# Reading side-chain swaps in a nanobody against ribose 5-phosphate isomerase B

The target is ribose 5-phosphate isomerase B from Acidobacteriota.

Target sequence: MADEQTRDRVRALVREVLDNALPAAEEEAGTASPSTSARPASAVPTRFINTAPEQHASPEPPFARDESSKLIITEDDVRGLARGARLRINEGARLTPLAADIVREQGIELVRRASRRGSRASKLVAVGADHGGYKMKEELKTFLAELGHHAHDFGTNSEDAVDYPDFAHAVARAVADGEAEVGIIIDGAGVGSAMTANKVPGVRAAACYTVAVAQNSREHNDANVLTLGSKTINTEQMREIVRAWLNTEISEDRHRKRVAKIVAVERQYSC

Starting nanobody, numbered sequentially rather than by an antibody scheme: DVQLQASGGGSVQAGGSLRLSCVASQNIYGAPSMGWYRQVPGSQRERVALIVYSSKVYAGSVEGRFTISRDNAKNSIYLQMNNLKPEDSAVYYCRAYKRGEYWGQGTQVTVSS

In silico complex, binder last:
Amino acid sequence: MADEQTRDRVRALVREVLDNALPAAEEEAGTASPSTSARPASAVPTRFINTAPEQHASPEPPFARDESSKLIITEDDVRGLARGARLRINEGARLTPLAADIVREQGIELVRRASRRGSRASKLVAVGADHGGYKMKEELKTFLAELGHHAHDFGTNSEDAVDYPDFAHAVARAVADGEAEVGIIIDGAGVGSAMTANKVPGVRAAACYTVAVAQNSREHNDANVLTLGSKTINTEQMREIVRAWLNTEISEDRHRKRVAKIVAVERQYSC
Amino acid sequence: DVQLQASGGGSVQAGGSLRLSCVASQNIYGAPSMGWYRQVPGSQRERVALIVYSSKVYAGSVEGRFTISRDNAKNSIYLQMNNLKPEDSAVYYCRAYKRGEYWGQGTQVTVSS
Repeated sequence: MADEQTRDRVRALVREVLDNALPAAEEEAGTASPSTSARPASAVPTRFINTAPEQHASPEPPFARDESSKLIITEDDVRGLARGARLRINEGARLTPLAADIVREQGIELVRRASRRGSRASKLVAVGADHGGYKMKEELKTFLAELGHHAHDFGTNSEDAVDYPDFAHAVARAVADGEAEVGIIIDGAGVGSAMTANKVPGVRAAACYTVAVAQNSREHNDANVLTLGSKTINTEQMREIVRAWLNTEISEDRHRKRVAKIVAVERQYSC
Repeated sequence: DVQLQASGGGSVQAGGSLRLSCVASQNIYGAPSMGWYRQVPGSQRERVALIVYSSKVYAGSVEGRFTISRDNAKNSIYLQMNNLKPEDSAVYYCRAYKRGEYWGQGTQVTVSS
């Protein structure tokens, strides 16, 4: 029995050393389970444990820009920063070669911190579109990858005419089933897709045509599906709306209480 | 752990027909998306046909010639390929998306002039 206790301690110590991440008696804890089994982001979504940062407030010099929600920092993210500016980036972020050159040339200080919104940087996003949204959906997939997200694409796959409700339904189902954290659907106007998605229990879909509406849909309404109208916005507007939507989260209890009333209405008519 | 078994490939002359089958090891009814992809060596897989709930979507190069269908009772999807052309030669893979993405092992289709 004494030898068994010693062997158990040795196994625990070896596991601790092999984990690399200093997990031991200081349980920051689930982070010590390194992504040793981490699949490529394209294969299986990794759900991060919500780890609150330490509660010591440190006054920091102001940041010129905060890009801590991205895993890839491009030249556009650093362009226009003043010499010696402080840029807040994600702990795991990587820079493109051109971005790295700009940072070095301008003496930009990279400060690695967790995202201020408490969410992990990478999300699994279900995407779908009808024929009218097809081209913008393909641009969206590229943009999501630039932001460090993974997209599951439910179609359509050409500009040939299709019925938008089937694609909105597929995206909404993936979100409701927990396979995707959020969904984005594009059709001509975005309205019918939001109506369809909202028929799926657990979905709160919002049609958003501006950054302000997109932020509100997240912060106040906890929307988990975004719909866009390809005939009402261009690619640059789509990028701004999607960036803001993915980087905004509900944070106040008064908003959560109202969302609970939305859920209660749904529950009343679902059973 | 859904396993997909593709079959029905073979060699045919141009203008011929083949029917591909894909059988799932588990119940896949209600899956949001199922379909067929194809790959020529050295190229990326391309979508050939999808079923997204009640919508059927085809690549432009096969529209009017190929028909995708689903038989939920047999846990199967099919691809009826008519008027085959040499450029349809490829390995055909079935795919299902239900609580994850699953691929079949592929079946070879060869269309000779």

Every structure and binding effect here is computed, and however plausible, none has been measured.

## S55G/Y97R

What happens if the nanobody takes glycine at position 55 in CDR2 and arginine at 97 in CDR3? Computed binding goes down. In the parent sequence, Ser55 hydrogen-bonds to the target's Asp166 through both backbone and side chain and rests against Phe167, while Tyr97 lies against the target's His152, Phe154 and Glu179. The candidate has no reliable pose. Losing either the hydroxyl or the ring could matter, and the paired swaps cannot tell us which.

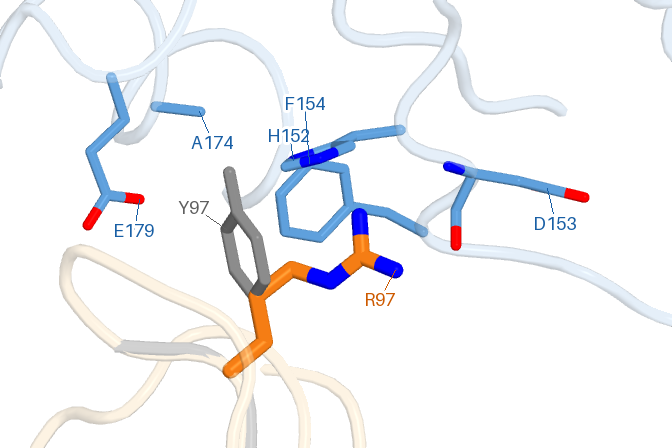
Y97R overlaid on the parent's pose near target His152, Phe154 and Glu179, with the old side chain gray, the new one orange and target residues blue. In every panel, a dashed line is a polar contact in that particular model; the text counts only contacts that most of the models share.

## S55Y

How does tyrosine alone do at position 55? This candidate is predicted to bind worse, and its placement is uncertain. Tyrosine keeps a hydroxyl but carries it at the far end of a large ring, probably too far out to reproduce serine's close hydrogen bond to the target's Asp166.

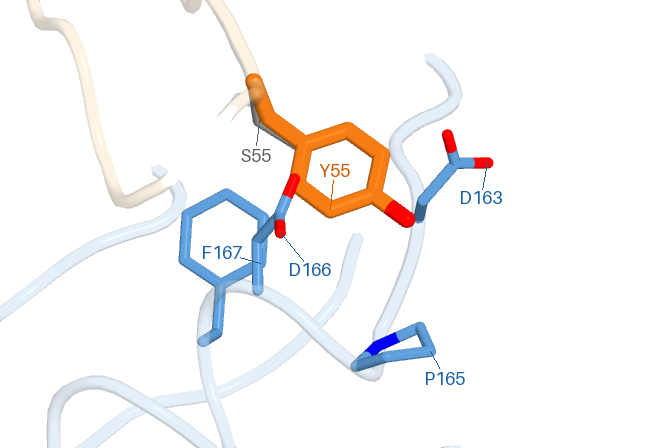
S55Y overlaid on the parent's pose, beside target Asp163, Pro165, Asp166 and Phe167.

## Y53A

What about alanine in place of Tyr53, also in CDR2? The swap is expected to hurt. Tyr53 lies along a target helix, covering Asp166, His169 and Ala170 and hydrogen-bonding to Arg173. The candidate cannot be placed with confidence, plausibly because a methyl group supplies neither the broad surface nor the polar tip.

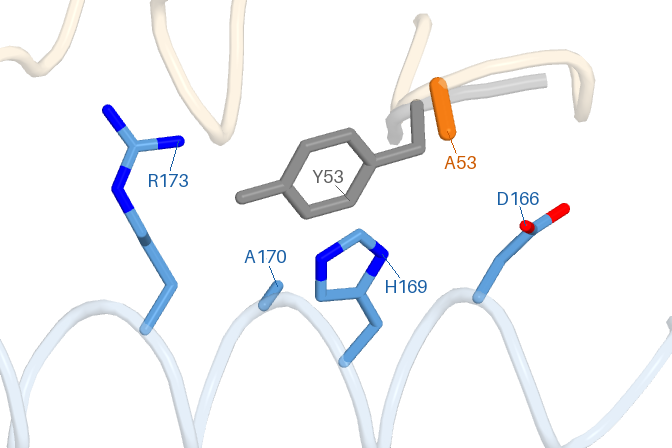
Y53A overlaid on the parent's pose, with target Asp166, His169, Ala170 and Arg173.

## S55R

Suppose position 55 becomes arginine: what then? We get a candidate expected to be a weaker binder, with no dependable pose. A positive charge might seem a natural partner for the target's Asp166, but serine already bonds to it at short range. Together with the glycine and tyrosine candidates, this suggests that the site suits a small polar side chain.

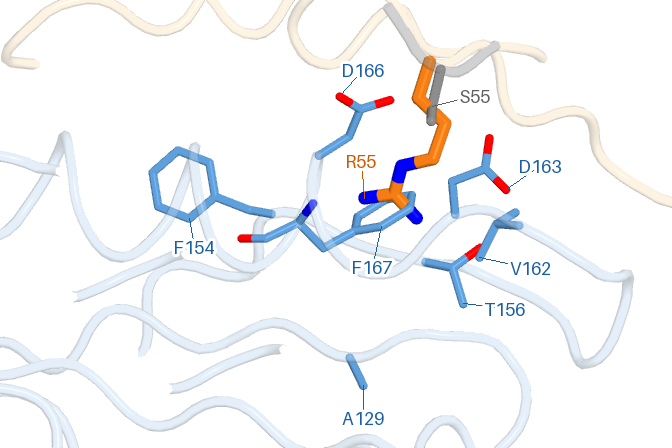
S55R overlaid on the parent's pose, among target residues including Asp163, Asp166 and Phe167.

## Y58I

What does isoleucine do in place of CDR2's Tyr58? Computed binding stays about the same, and the parent sequence is retained. Tyr58 only grazes the target's loop residues Asn157 and Ser158, so its ring may contribute little. The candidate's pose is uncertain, however, so we cannot say what isoleucine touches.

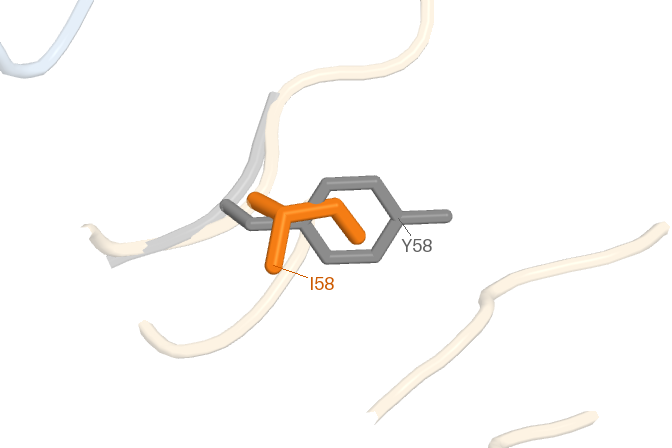
Y58I overlaid on the parent's pose, with no target residue near enough to draw.

## S33Y

Now to CDR1: what if Ser33 becomes tyrosine? The candidate is predicted to bind worse. Ser33 makes only glancing contact with the target's Phe154. A ring could in principle stack there, but no trustworthy pose emerges, and there may be too little room for one.

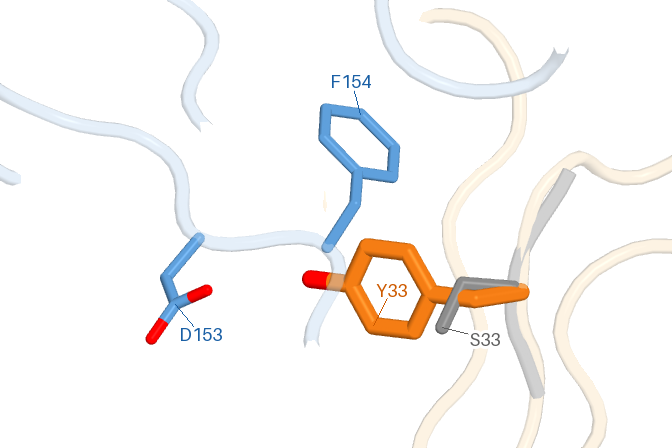
S33Y overlaid on the parent's pose, next to target Asp153 and Phe154.

## G100V

How does the nanobody respond to valine at Gly100 in CDR3? Computed binding probably goes down, though the result is not clear-cut. Gly100 just brushes the target's Glu179, and the candidate has no settled pose. Branched valine may crowd this spot or restrict a backbone shape that glycine allows.

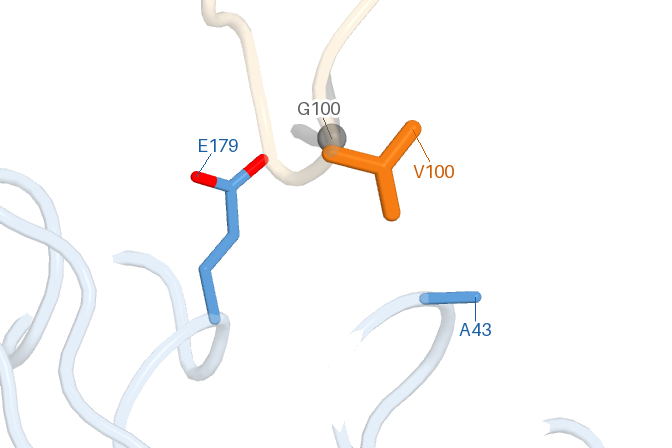
G100V overlaid on the parent's pose, with target Ala43 and Glu179.

## G30P

And proline for Gly30 in CDR1? This swap is expected to hurt, and it leaves the pose in doubt. The faint contact between Gly30 and the target's Arg173 does little to explain that. Proline restricts the backbone and removes its amide hydrogen, so a change in loop shape is one possibility.

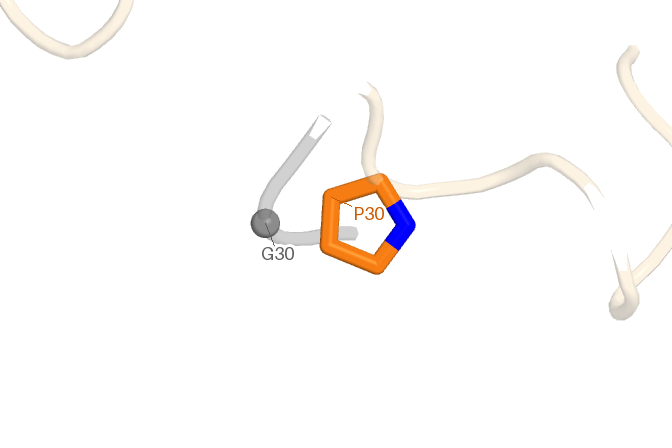
G30P overlaid on the parent's pose, with no target residue within drawing range.

## Y97G

What follows when Tyr97 alone is replaced by glycine? Computed binding goes down, with no convincing pose. Glycine has no side chain to lay against the target's His152, Phe154 and Glu179. Since the candidate carrying arginine here also fell behind, a reasonable inference is that this patch favors a ring.

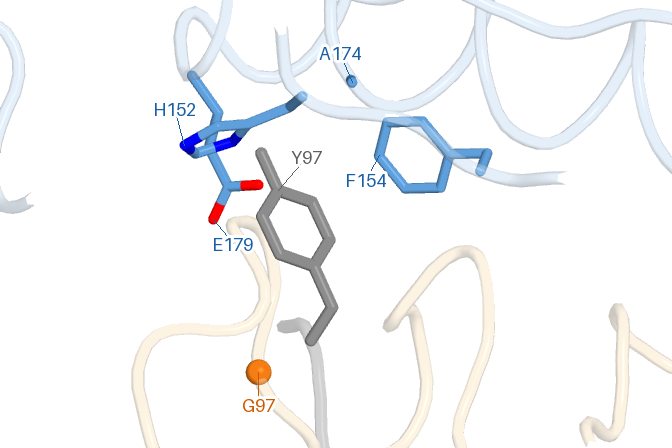
Y97G overlaid on the parent's pose, facing target His152, Phe154, Ala174 and Glu179.

## P32I

What does swapping CDR1's Pro32 for isoleucine bring? The candidate is predicted to bind better and becomes the parent sequence. Proline sits against the target's Ala170 and Arg173, and isoleucine keeps those contacts while also reaching Phe154. Its branched hydrocarbon probably fills the space between the helix and that aromatic ring more completely.

The pose shifts as well. The nanobody's framework Arg47 gains a hydrogen bond to the target's Asn157, and its Val52 loses contact with the target's Asp166, so the benefit may not be entirely local.

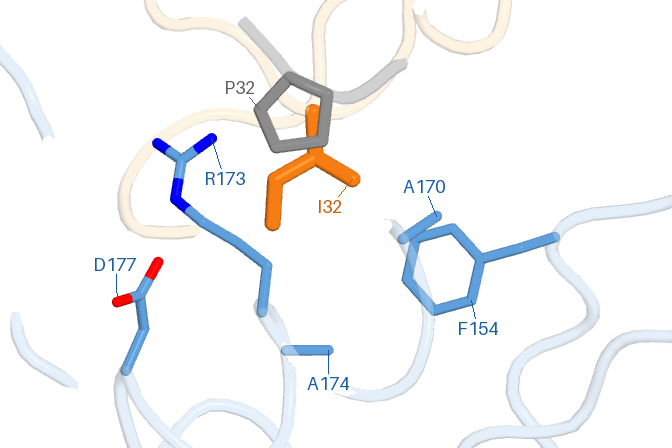
P32I with the old binder overlaid on the new pose, beside target Phe154, Ala170, Arg173 and Ala174.

## Y58T/Y97F

With Ile32 in place, how do threonine at 58 and phenylalanine at 97 fare together? Computed binding goes up by a large margin, and both swaps join the parent sequence. Phe97 covers the same target residues as tyrosine did, His152, Phe154 and Glu179, which suggests that the hydroxyl is dispensable. Thr58 remains peripheral, skimming the target's Ser158 as well as Asn157.

The nanobody also repositions. Its Arg47 settles against the target's Asn157 and its Val52 regains Asp166, while its Val57 leaves Phe167 and its Arg95 loses a hydrogen bond to His152. These exchanges do not readily account for so large a gain, and neither swap can be credited alone.

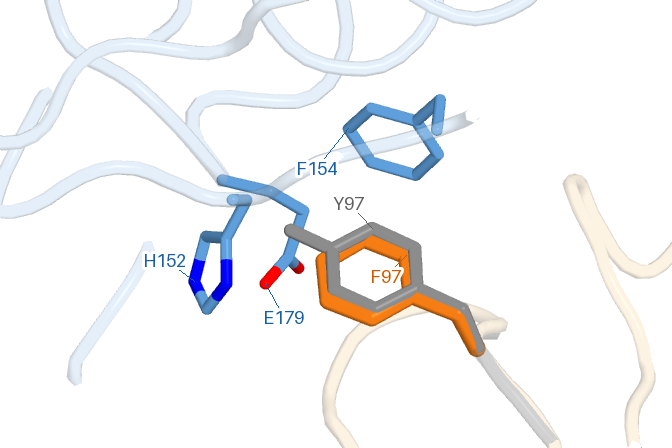
Y97F with the old binder overlaid on the new pose, against target His152, Phe154 and Glu179.

## S54R

What is the effect of arginine at Ser54 in CDR2? Predicted binding is essentially unchanged, so serine stays. Ser54 hydrogen-bonds to the target's Asp166, whereas arginine hardly reaches that residue in a shifted pose. Opposite charges do not guarantee a salt bridge, and this position appears more tolerant than its neighbor, Ser55.

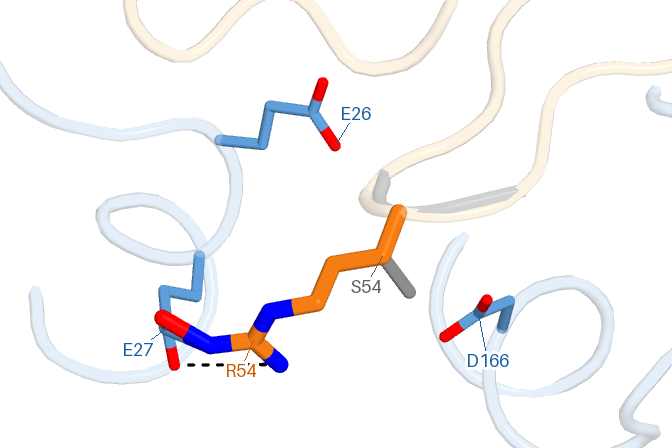
S54R with the old binder overlaid on the new pose, showing target Glu26, Glu27 and Asp166.

## R95Q

What if Arg95 in CDR3 becomes glutamine? This candidate is expected to be a stronger binder, and it takes over as the parent sequence. By now Arg95 has only a marginal contact with the target's His152, and Gln95 has no persistent target contact at all. Elsewhere, a close approach between like charges, the nanobody's Glu63 and the target's Asp160, disappears. Relief of that repulsion may contribute, as may shedding an unpaired positive charge, but the contacts do not settle the cause.

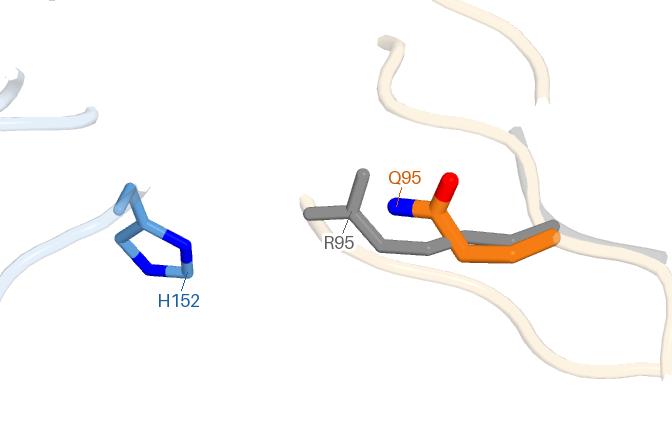
R95Q shown beside target His152.

## R99K

How does lysine compare with Arg99 in CDR3? Computed binding holds about level, and arginine is kept. Both side chains are long and positive, and both only skirt the target's Glu179, so the swap seems to change little at the interface.

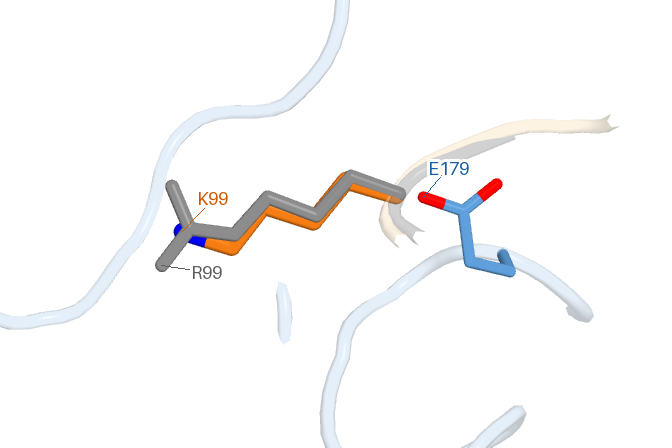
R99K shown beside target Glu179.

## P32I/Y58T/R95Q/Y97F

The best design carries these four swaps. It is predicted to bind far better than the starting nanobody, and its interface is modelled with confidence.

Final sequence: DVQLQASGGGSVQAGGSLRLSCVASQNIYGAISMGWYRQVPGSQRERVALIVYSSKVTAGSVEGRFTISRDNAKNSIYLQMNNLKPEDSAVYYCQAFKRGEYWGQGTQVTVSS

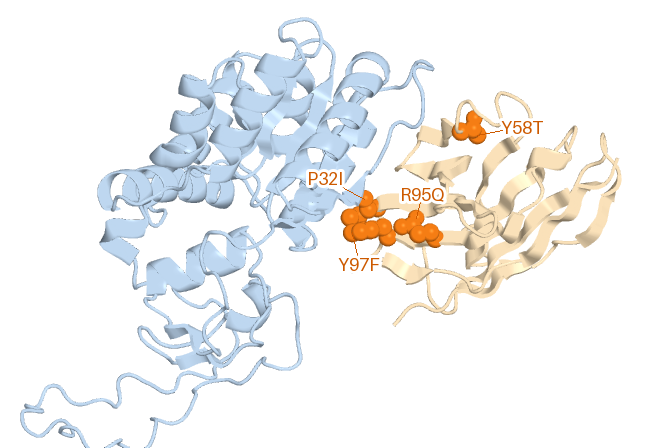
The whole final complex, with the target pale blue, the nanobody pale orange and the side chains that differ from the start as orange spheres.

So what does this target want? Along its helix from Asp166 to Ala174, the predictions favor a branched hydrophobic residue at nanobody position 32, which also reaches the target's Phe154, and tyrosine at 53, which covers the helix and bonds to Arg173. They favor serine at 55 for hydrogen bonding to the target's Asp166, supported by the more replaceable Ser54 and by Val52 against Asp166 and Phe167.

On the target's His152, Phe154 and Glu179 patch, the predictions favor an aromatic ring at nanobody position 97. The best design uses phenylalanine there, together with threonine at 58, and neutral glutamine is preferred to arginine at 95. The nanobody's Arg47 forms a salt bridge with the target's Asp153 and hydrogen bonds to Asn157, although it lies near the like-charged Lys137 and was never varied.

The predictions argue against long or bulky side chains at nanobody position 55, tyrosine at 33, and stripping the rings from 53 or 97. They also favor keeping Gly30 and, less certainly, Gly100, whose backbones hydrogen-bond to the target's Arg173 and Glu179, respectively, in the final model.